Scientist: What is the target, and where does the antibody sit on it?

Colleague: It is the bacterial nucleoid-associated protein DRJ54_07270. The site spans several strands, a glycine-rich loop and neighbouring helices. All structures and binding outcomes here are computed predictions, not measurements.

Scientist: The target sequence is: MRGLGDIRQLMQQAQKLQAELAERQRKLAEARVEASSGGGMVRAVVSGHGELVELHLSPEVLAEGDTELLEDLVLAAVKEAQAKAKKLAQETMSDLAGGMPPGMLP

The starting antibody Fv is: VH: QVQLQQSGPRLVRPSQTLSLTCAISGDSISNRFSYWSWIRQSPSRGLEWLGRTTVGYGGSNEYAVSVKSRITVNPDTSRNQFTLQLNSVTPEDTALYYCARKYTDPKKPSREYWGQGTLVTVSS VL: QSALTQPASVSGSPGQSITISCTGTSSDRGEFNLVTWYQQHPDKAPKVLLYYVKNRASGVSSRFSGSKSGNTASLTISGLQAEDQADYHCSSVGISNVWVFGGGTKLTVL

The two are predicted to dock like this:
Amino acid sequence: MRGLGDIRQLMQQAQKLQAELAERQRKLAEARVEASSGGGMVRAVVSGHGELVELHLSPEVLAEGDTELLEDLVLAAVKEAQAKAKKLAQETMSDLAGGMPPGMLP
Amino acid sequence: QVQLQQSGPRLVRPSQTLSLTCAISGDSISNRFSYWSWIRQSPSRGLEWLGRTTVGYGGSNEYAVSVKSRITVNPDTSRNQFTLQLNSVTPEDTALYYCARKYTDPKKPSREYWGQGTLVTVSS
Amino acid sequence: QSALTQPASVSGSPGQSITISCTGTSSDRGEFNLVTWYQQHPDKAPKVLLYYVKNRASGVSSRFSGSKSGNTASLTISGLQAEDQADYHCSSVGISNVWVFGGGTKLTVL
């Protein structure tokens, strides 16, 4: 009787951890993080997983006609937004990672 | 029409913290298209950007390298204002301090508004 | 020293056109591009005249125009009036989001 109760408790703890991991992954997918370049002329929004969701280019930066500048501004905004998302994901997962065996996180 | 009203002490002793407040009317500090900055002006250095804050998606702060170790810009969404804190001031921080709003909506002309300015003297 | 170079002073007579230059240092990738021009009267905060090189802010006279060639931006004031006597500043922002200013130009209307 005591051995069965202990196994059930361990299984319930594992299920609770798995549910919490899924919830944090869902929250990251729904999160939005933004960065800009050129003082706001290019703005990028990514999910908590770093997936690009929005890209905004001002008409004024397009009117300059400098393709290399535009490419540089877009790369800068997207890379910074993805760096912020990576930091958010690390913070969101930090207390689970401390208690989990290697390879248990996706 | 957007208005920026500055407040704070005009005299600060060396080594203390300079603190200024910029109250916003006609816009929300949480407007994702608005960037809230502090700039100062002195005869020896002219205009000098210090830092900015945004509150939209995740929020962020950016600071000039020259003051990065001493500066904090804090939004206050409940009071619709933002603050400047500059630590460990010296007489070289004596300047006219401005807050400013830069508005960059892709669908609208860009706009930029400055507060009235606050002369802060750092002296014993 | 300012990151952007402007002449210290410029003068002109009423009705003339004058040009104020703003020159960036040797460019790092994308750092001197999005130039804004400001007018500052004594004891007043700077007011935006032109943003992103040539776009006039709301309520700004068509006498003010802007251009950029290479690493130099220019503010031109045509039909100079006594009220144009002020300090003029340029600023730039690039891929790093660092906002930099020129040293300012005092315009005297003779």

Colleague: Numbering runs sequentially along each chain. Antibody residues carry HC or LC, for heavy or light chain, and unprefixed residues are the target's.

Scientist: True or false: LC V93Y would impair recognition of the target.

Colleague: False; predicted recognition stays steady. In CDR-L3, valine and tyrosine both lie against G38 and G39, so the ring reaches nothing new. Elsewhere, LC R29 meets E68, while HC Y35 loses its hydrogen bond to S36. The starting design remains the current lead.

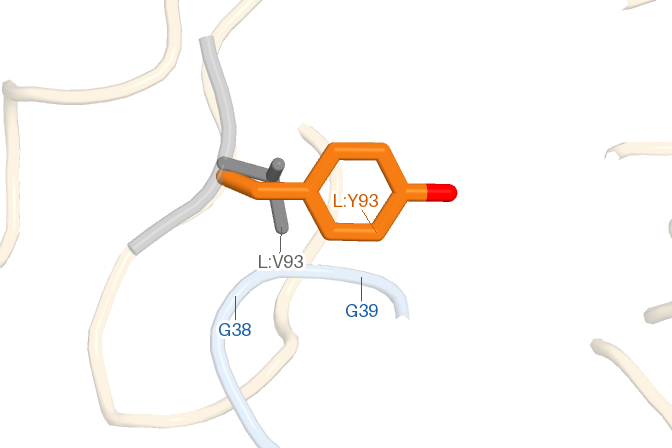
LC V93Y beside G38 and G39, with the old side chain gray, the new one orange and target residues blue. Only one of the repeated predictions is pictured each time, with dashes for its possible hydrogen bonds; some don't hold up in repeat predictions, and the text doesn't count them.

Scientist: Is HC P106S an upgrade?

Colleague: Yes, a predicted upgrade, and it becomes the current lead. This CDR-H3 position rests against H56 either way, so contacts don't explain the gain. Removing proline's backbone restraint may let the loop settle better.

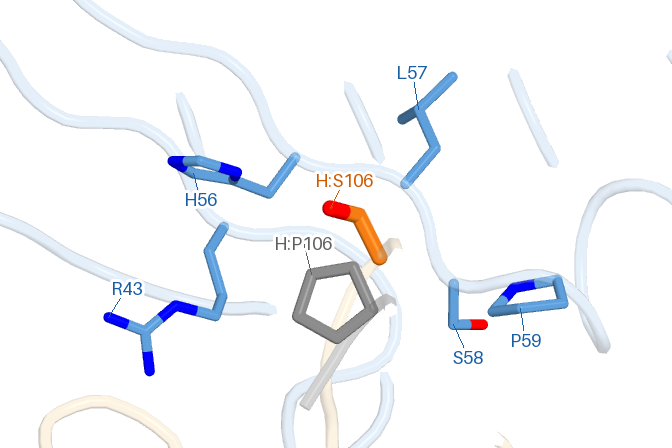
HC P106S with R43, H56, L57, S58 and P59.

Scientist: HC Y57I/K102T/T104E: keep or toss, binding-wise?

Colleague: Toss; modelled binding worsens. In CDR-H2, HC Y57 covers the target's R32, V33, E34 and V45 and hydrogen-bonds to E34, backbone to backbone. Isoleucine retains only R32. In CDR-H3, HC T102 loses a faint touch on G39, HC E104 keeps G40 but leaves M41, and HC S110 loses a hydrogen bond to E60. Reduced packing is a plausible cause, though no replacement is isolated.

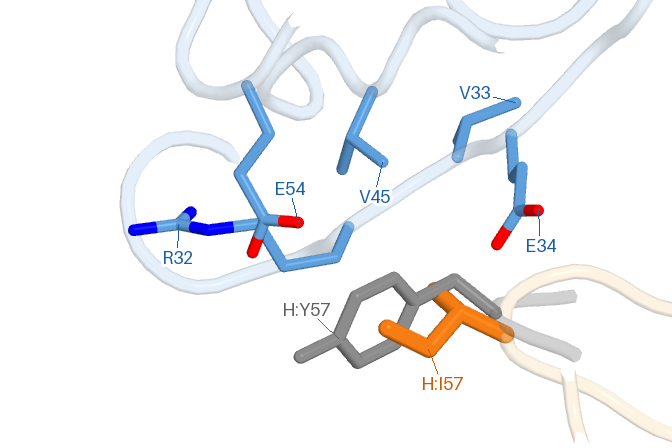
HC Y57I with the target's R32, V33, E34, V45 and E54.

Scientist: I only have budget for variants that improve binding. Does HC S106G with LC Y51R qualify?

Colleague: It doesn't; expected binding is flat. Glycine trades H56 for glancing contact with L57, S58 and P59. Framework residue LC Y51 leans on E60, whereas arginine finds no stable partner. HC T104 also leaves M41 and HC S110 loses a hydrogen bond to E60, so the contacts don't explain the tie.

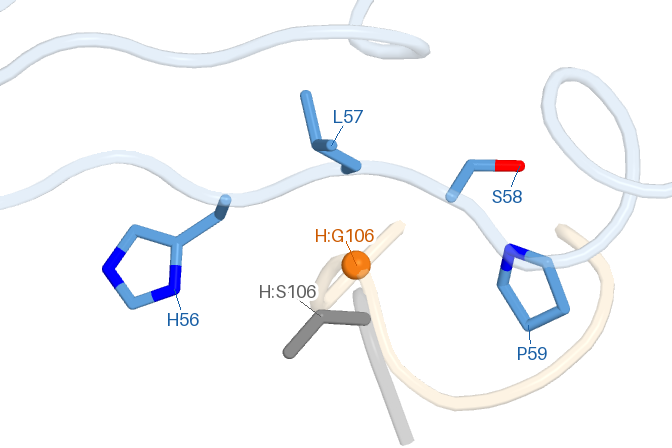
HC S106G with H56, L57, S58 and P59.

Scientist: HC S110P with LC R29V/I95S would impair recognition. True or false?

Colleague: True; predicted recognition is greatly impaired. In the current lead, HC S110 hydrogen-bonds to E60 through backbone and side chain, LC R29 in CDR-L1 forms salt bridges with E68 and D72, and LC I95 in CDR-L3 sits against D72, L73 and A76. The variant cannot be placed reliably, so its contacts are unknown. Proline lacks both a hydroxyl and a backbone NH, but any of these replacements could be responsible.

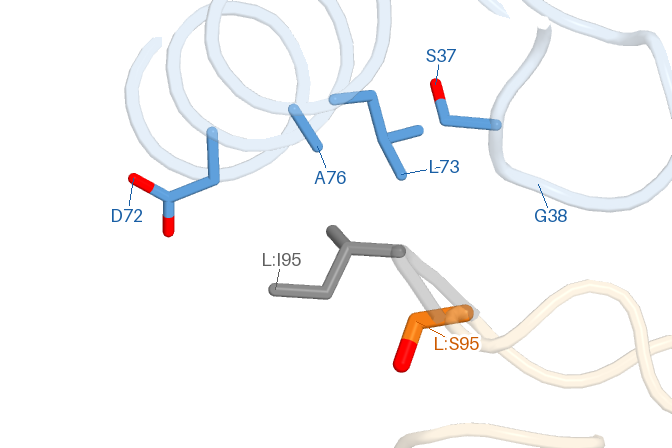
LC I95S with S37, G38, D72, L73 and A76.

Scientist: Is HC F33W/D105S with LC N33K an upgrade?

Colleague: Yes, a computed upgrade, and all three enter the current lead. In CDR-H1, tryptophan's larger ring keeps R43 and adds H56. In CDR-L1, lysine keeps L69 and adds a salt bridge to D66, although LC R29 loses its bridge to E68. HC position 105, in CDR-H3, skims S58 and P59 as before. Shedding negative charge may suit this acidic site, but the credit belongs to the set.

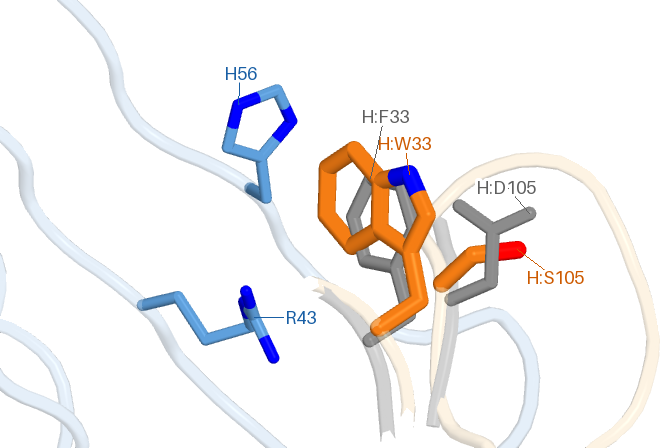
HC F33W/D105S with R43 and H56.

Scientist: HC K108L with LC V93T/G94F: keep or toss?

Colleague: Either; predicted binding is about the same, so the current lead stands. HC position 108, in CDR-H3, still just brushes P59. LC T93 keeps G38 but loses G39. LC F94 preserves glycine's backbone hydrogen bond to G38, which needs no particular side chain, and LC I95 adds another.

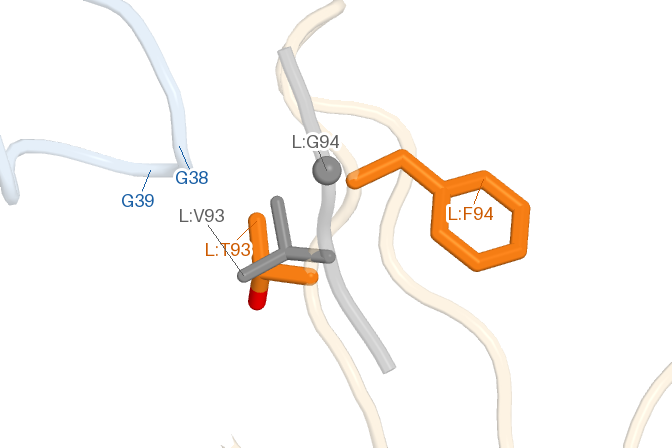
LC V93T/G94F with G38 and G39.

Scientist: Does HC W33F/S106Y qualify for my improvements-only budget?

Colleague: It doesn't; modelled binding goes down. Phenylalanine loses H56 and only grazes R43, while tyrosine hovers along H56 to P59 without serine's closer fit. HC R32 gains a hydrogen bond to H56 but loses its salt bridge to E34. Tyrosine may be too bulky here, though its effect isn't separated.

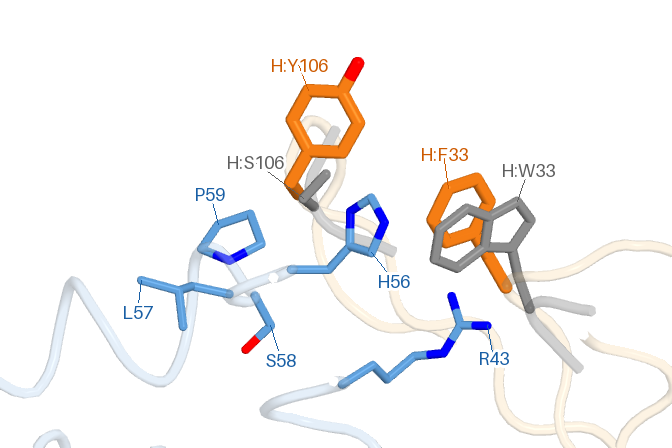
HC W33F/S106Y with R43, H56, L57, S58 and P59.

Scientist: True or false: HC S110Y with LC I95Q would impair recognition.

Colleague: True, and the predicted loss is large. Tyrosine keeps the backbone hydrogen bond to E60 but loses serine's side-chain bond. Glutamine stays against D72 but leaves L73, a nonpolar partner presumably better matched by isoleucine. Both losses may contribute.

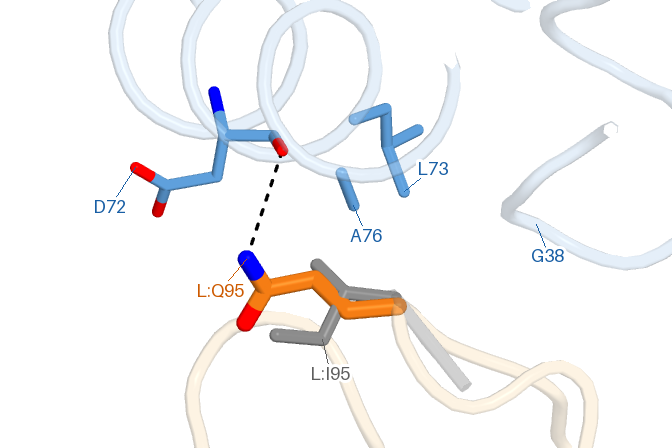
LC I95Q with G38, D72, L73 and A76.

Scientist: Is HC W33F with LC K33G an upgrade?

Colleague: No, the prediction is more of a sidegrade, and it isn't carried forward. Phenylalanine holds R43 without H56, while glycine gives up the D66 salt bridge and most contact with L69. Possibly in compensation, LC L34 settles against L69 and L73, and LC K68 pairs with E64. Neither HC W33 nor LC K33 looks indispensable.

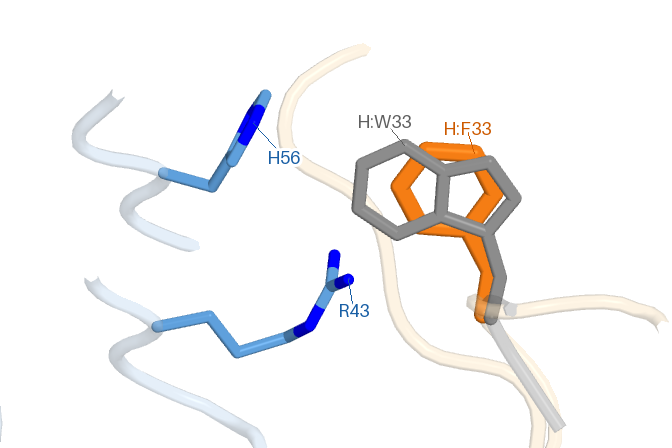
HC W33F with R43 and H56.

Scientist: HC T104V/S110K with LC V98K: keep or toss?

Colleague: Toss; computed binding worsens. HC V104 stays against G40, exchanging threonine's hydrogen bond to that backbone for contact with M41. HC K110 retains only the backbone bond to E60, forming no salt bridge despite its opposite charge. LC position 98, in CDR-L3, has no lasting target contact either way, though lysine could act indirectly.

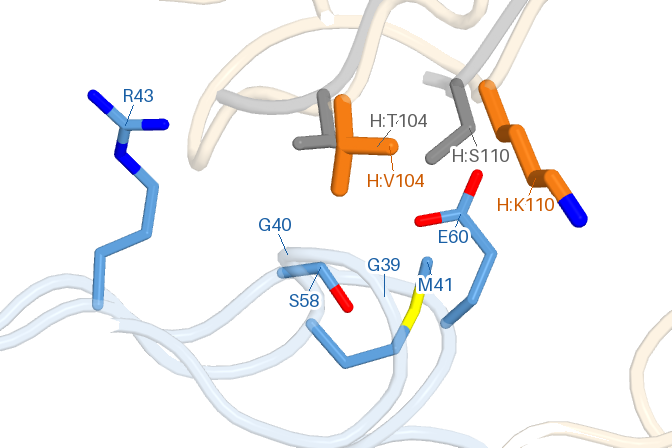
HC T104V/S110K with G40, M41 and E60.

Scientist: On the same budget, does HC G56A/S110E qualify?

Colleague: It doesn't; predicted binding drops. Alanine in CDR-H2 loses a slight touch on E34. Glutamate forfeits the hydrogen bonding to E60 and merely skims it and M41, perhaps because like charges repel. LC Y52 leaves M41 and gains V61 and E64, while HC R32 loses its bridge to E34.

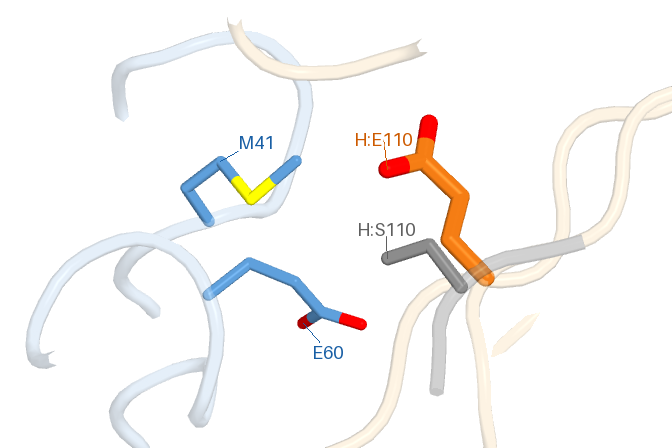
HC S110E with M41 and E60.

Scientist: HC S105D with LC N55F/I95S would impair recognition. True or false?

Colleague: True; recognition is expected to suffer. HC D105 restores a negative charge, still brushing S58 and P59. In CDR-L2, LC F55 keeps E60 and adds A63. LC S95 only grazes D72, L73 and nearby residues. Serine is probably too small and polar to replace isoleucine's packing, but the other replacements may matter too.

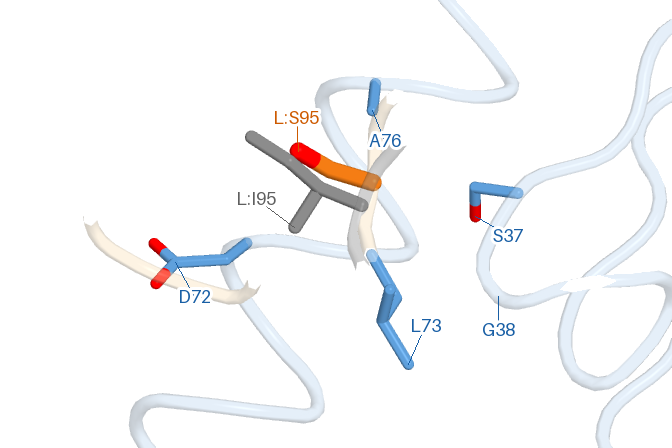
LC I95S with S37, G38, D72, L73 and A76.

Scientist: Is HC T104V with LC W99Y an upgrade?

Colleague: Yes, a predicted upgrade, and it becomes the current lead. Valine again gives up the G40 hydrogen bond and meets M41, a suitably nonpolar partner. In CDR-L3, tyrosine lies against G39, whereas tryptophan has no consistent contact. HC Y35 loses contact with R43. Since HC V104 also appears in a losing variant, its companions evidently matter.

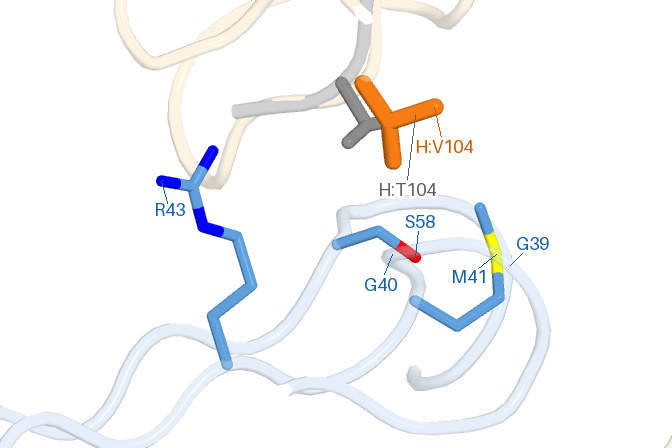
HC T104V with G39, G40 and M41.

Scientist: HC K108Y: keep or toss?

Colleague: Either; modelled binding is essentially unaffected, and the current lead stays. Tyrosine, like lysine, scarcely reaches P59, suggesting a peripheral position.

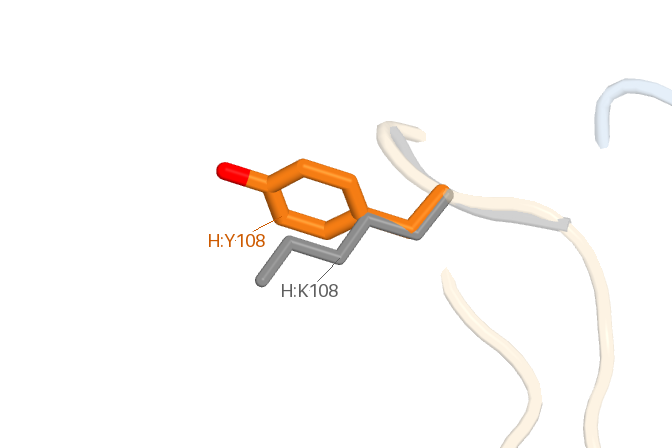
HC K108Y, with no target residue near enough to be drawn.

Scientist: Which design comes out best overall?

Colleague: The one carrying HC F33W/T104V/D105S/P106S and LC N33K/W99Y. It is predicted to bind far better than the start, with moderate confidence in its interface. Its sequence is: VH: QVQLQQSGPRLVRPSQTLSLTCAISGDSISNRWSYWSWIRQSPSRGLEWLGRTTVGYGGSNEYAVSVKSRITVNPDTSRNQFTLQLNSVTPEDTALYYCARKYVSSKKPSREYWGQGTLVTVSS VL: QSALTQPASVSGSPGQSITISCTGTSSDRGEFKLVTWYQQHPDKAPKVLLYYVKNRASGVSSRFSGSKSGNTASLTISGLQAEDQADYHCSSVGISNVYVFGGGTKLTVL

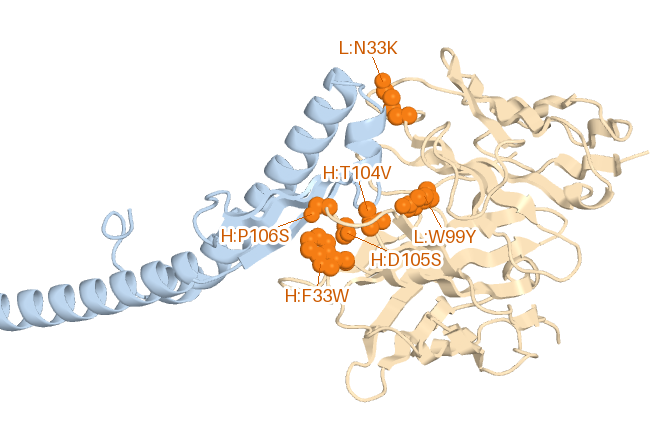
The final complex, with the target pale blue, the antibody pale orange and side chains that differ from the start as orange spheres.

Scientist: So what does this target want from a binder?

Colleague: On the strands, the predictions favor aromatics: HC Y57 over V33 and V45, and tryptophan or phenylalanine at HC position 33 against R43. HC R32, never replaced, pairs with E34 and E54. The glycine-rich loop takes hydrogen bonds to its backbone from LC G94 and LC N97, with LC Y99 against G39 and HC V104 against G40 and M41.

They also favor a small, flexible residue at HC position 106, serine at HC position 110 to hydrogen-bond with E60, and nonpolar LC I95 against L73. Avoid proline, bulk or charge at HC position 110 and polar replacements at LC position 95. Every variant altering either is predicted to bind worse, although each carries other replacements, so those preferences remain inferences.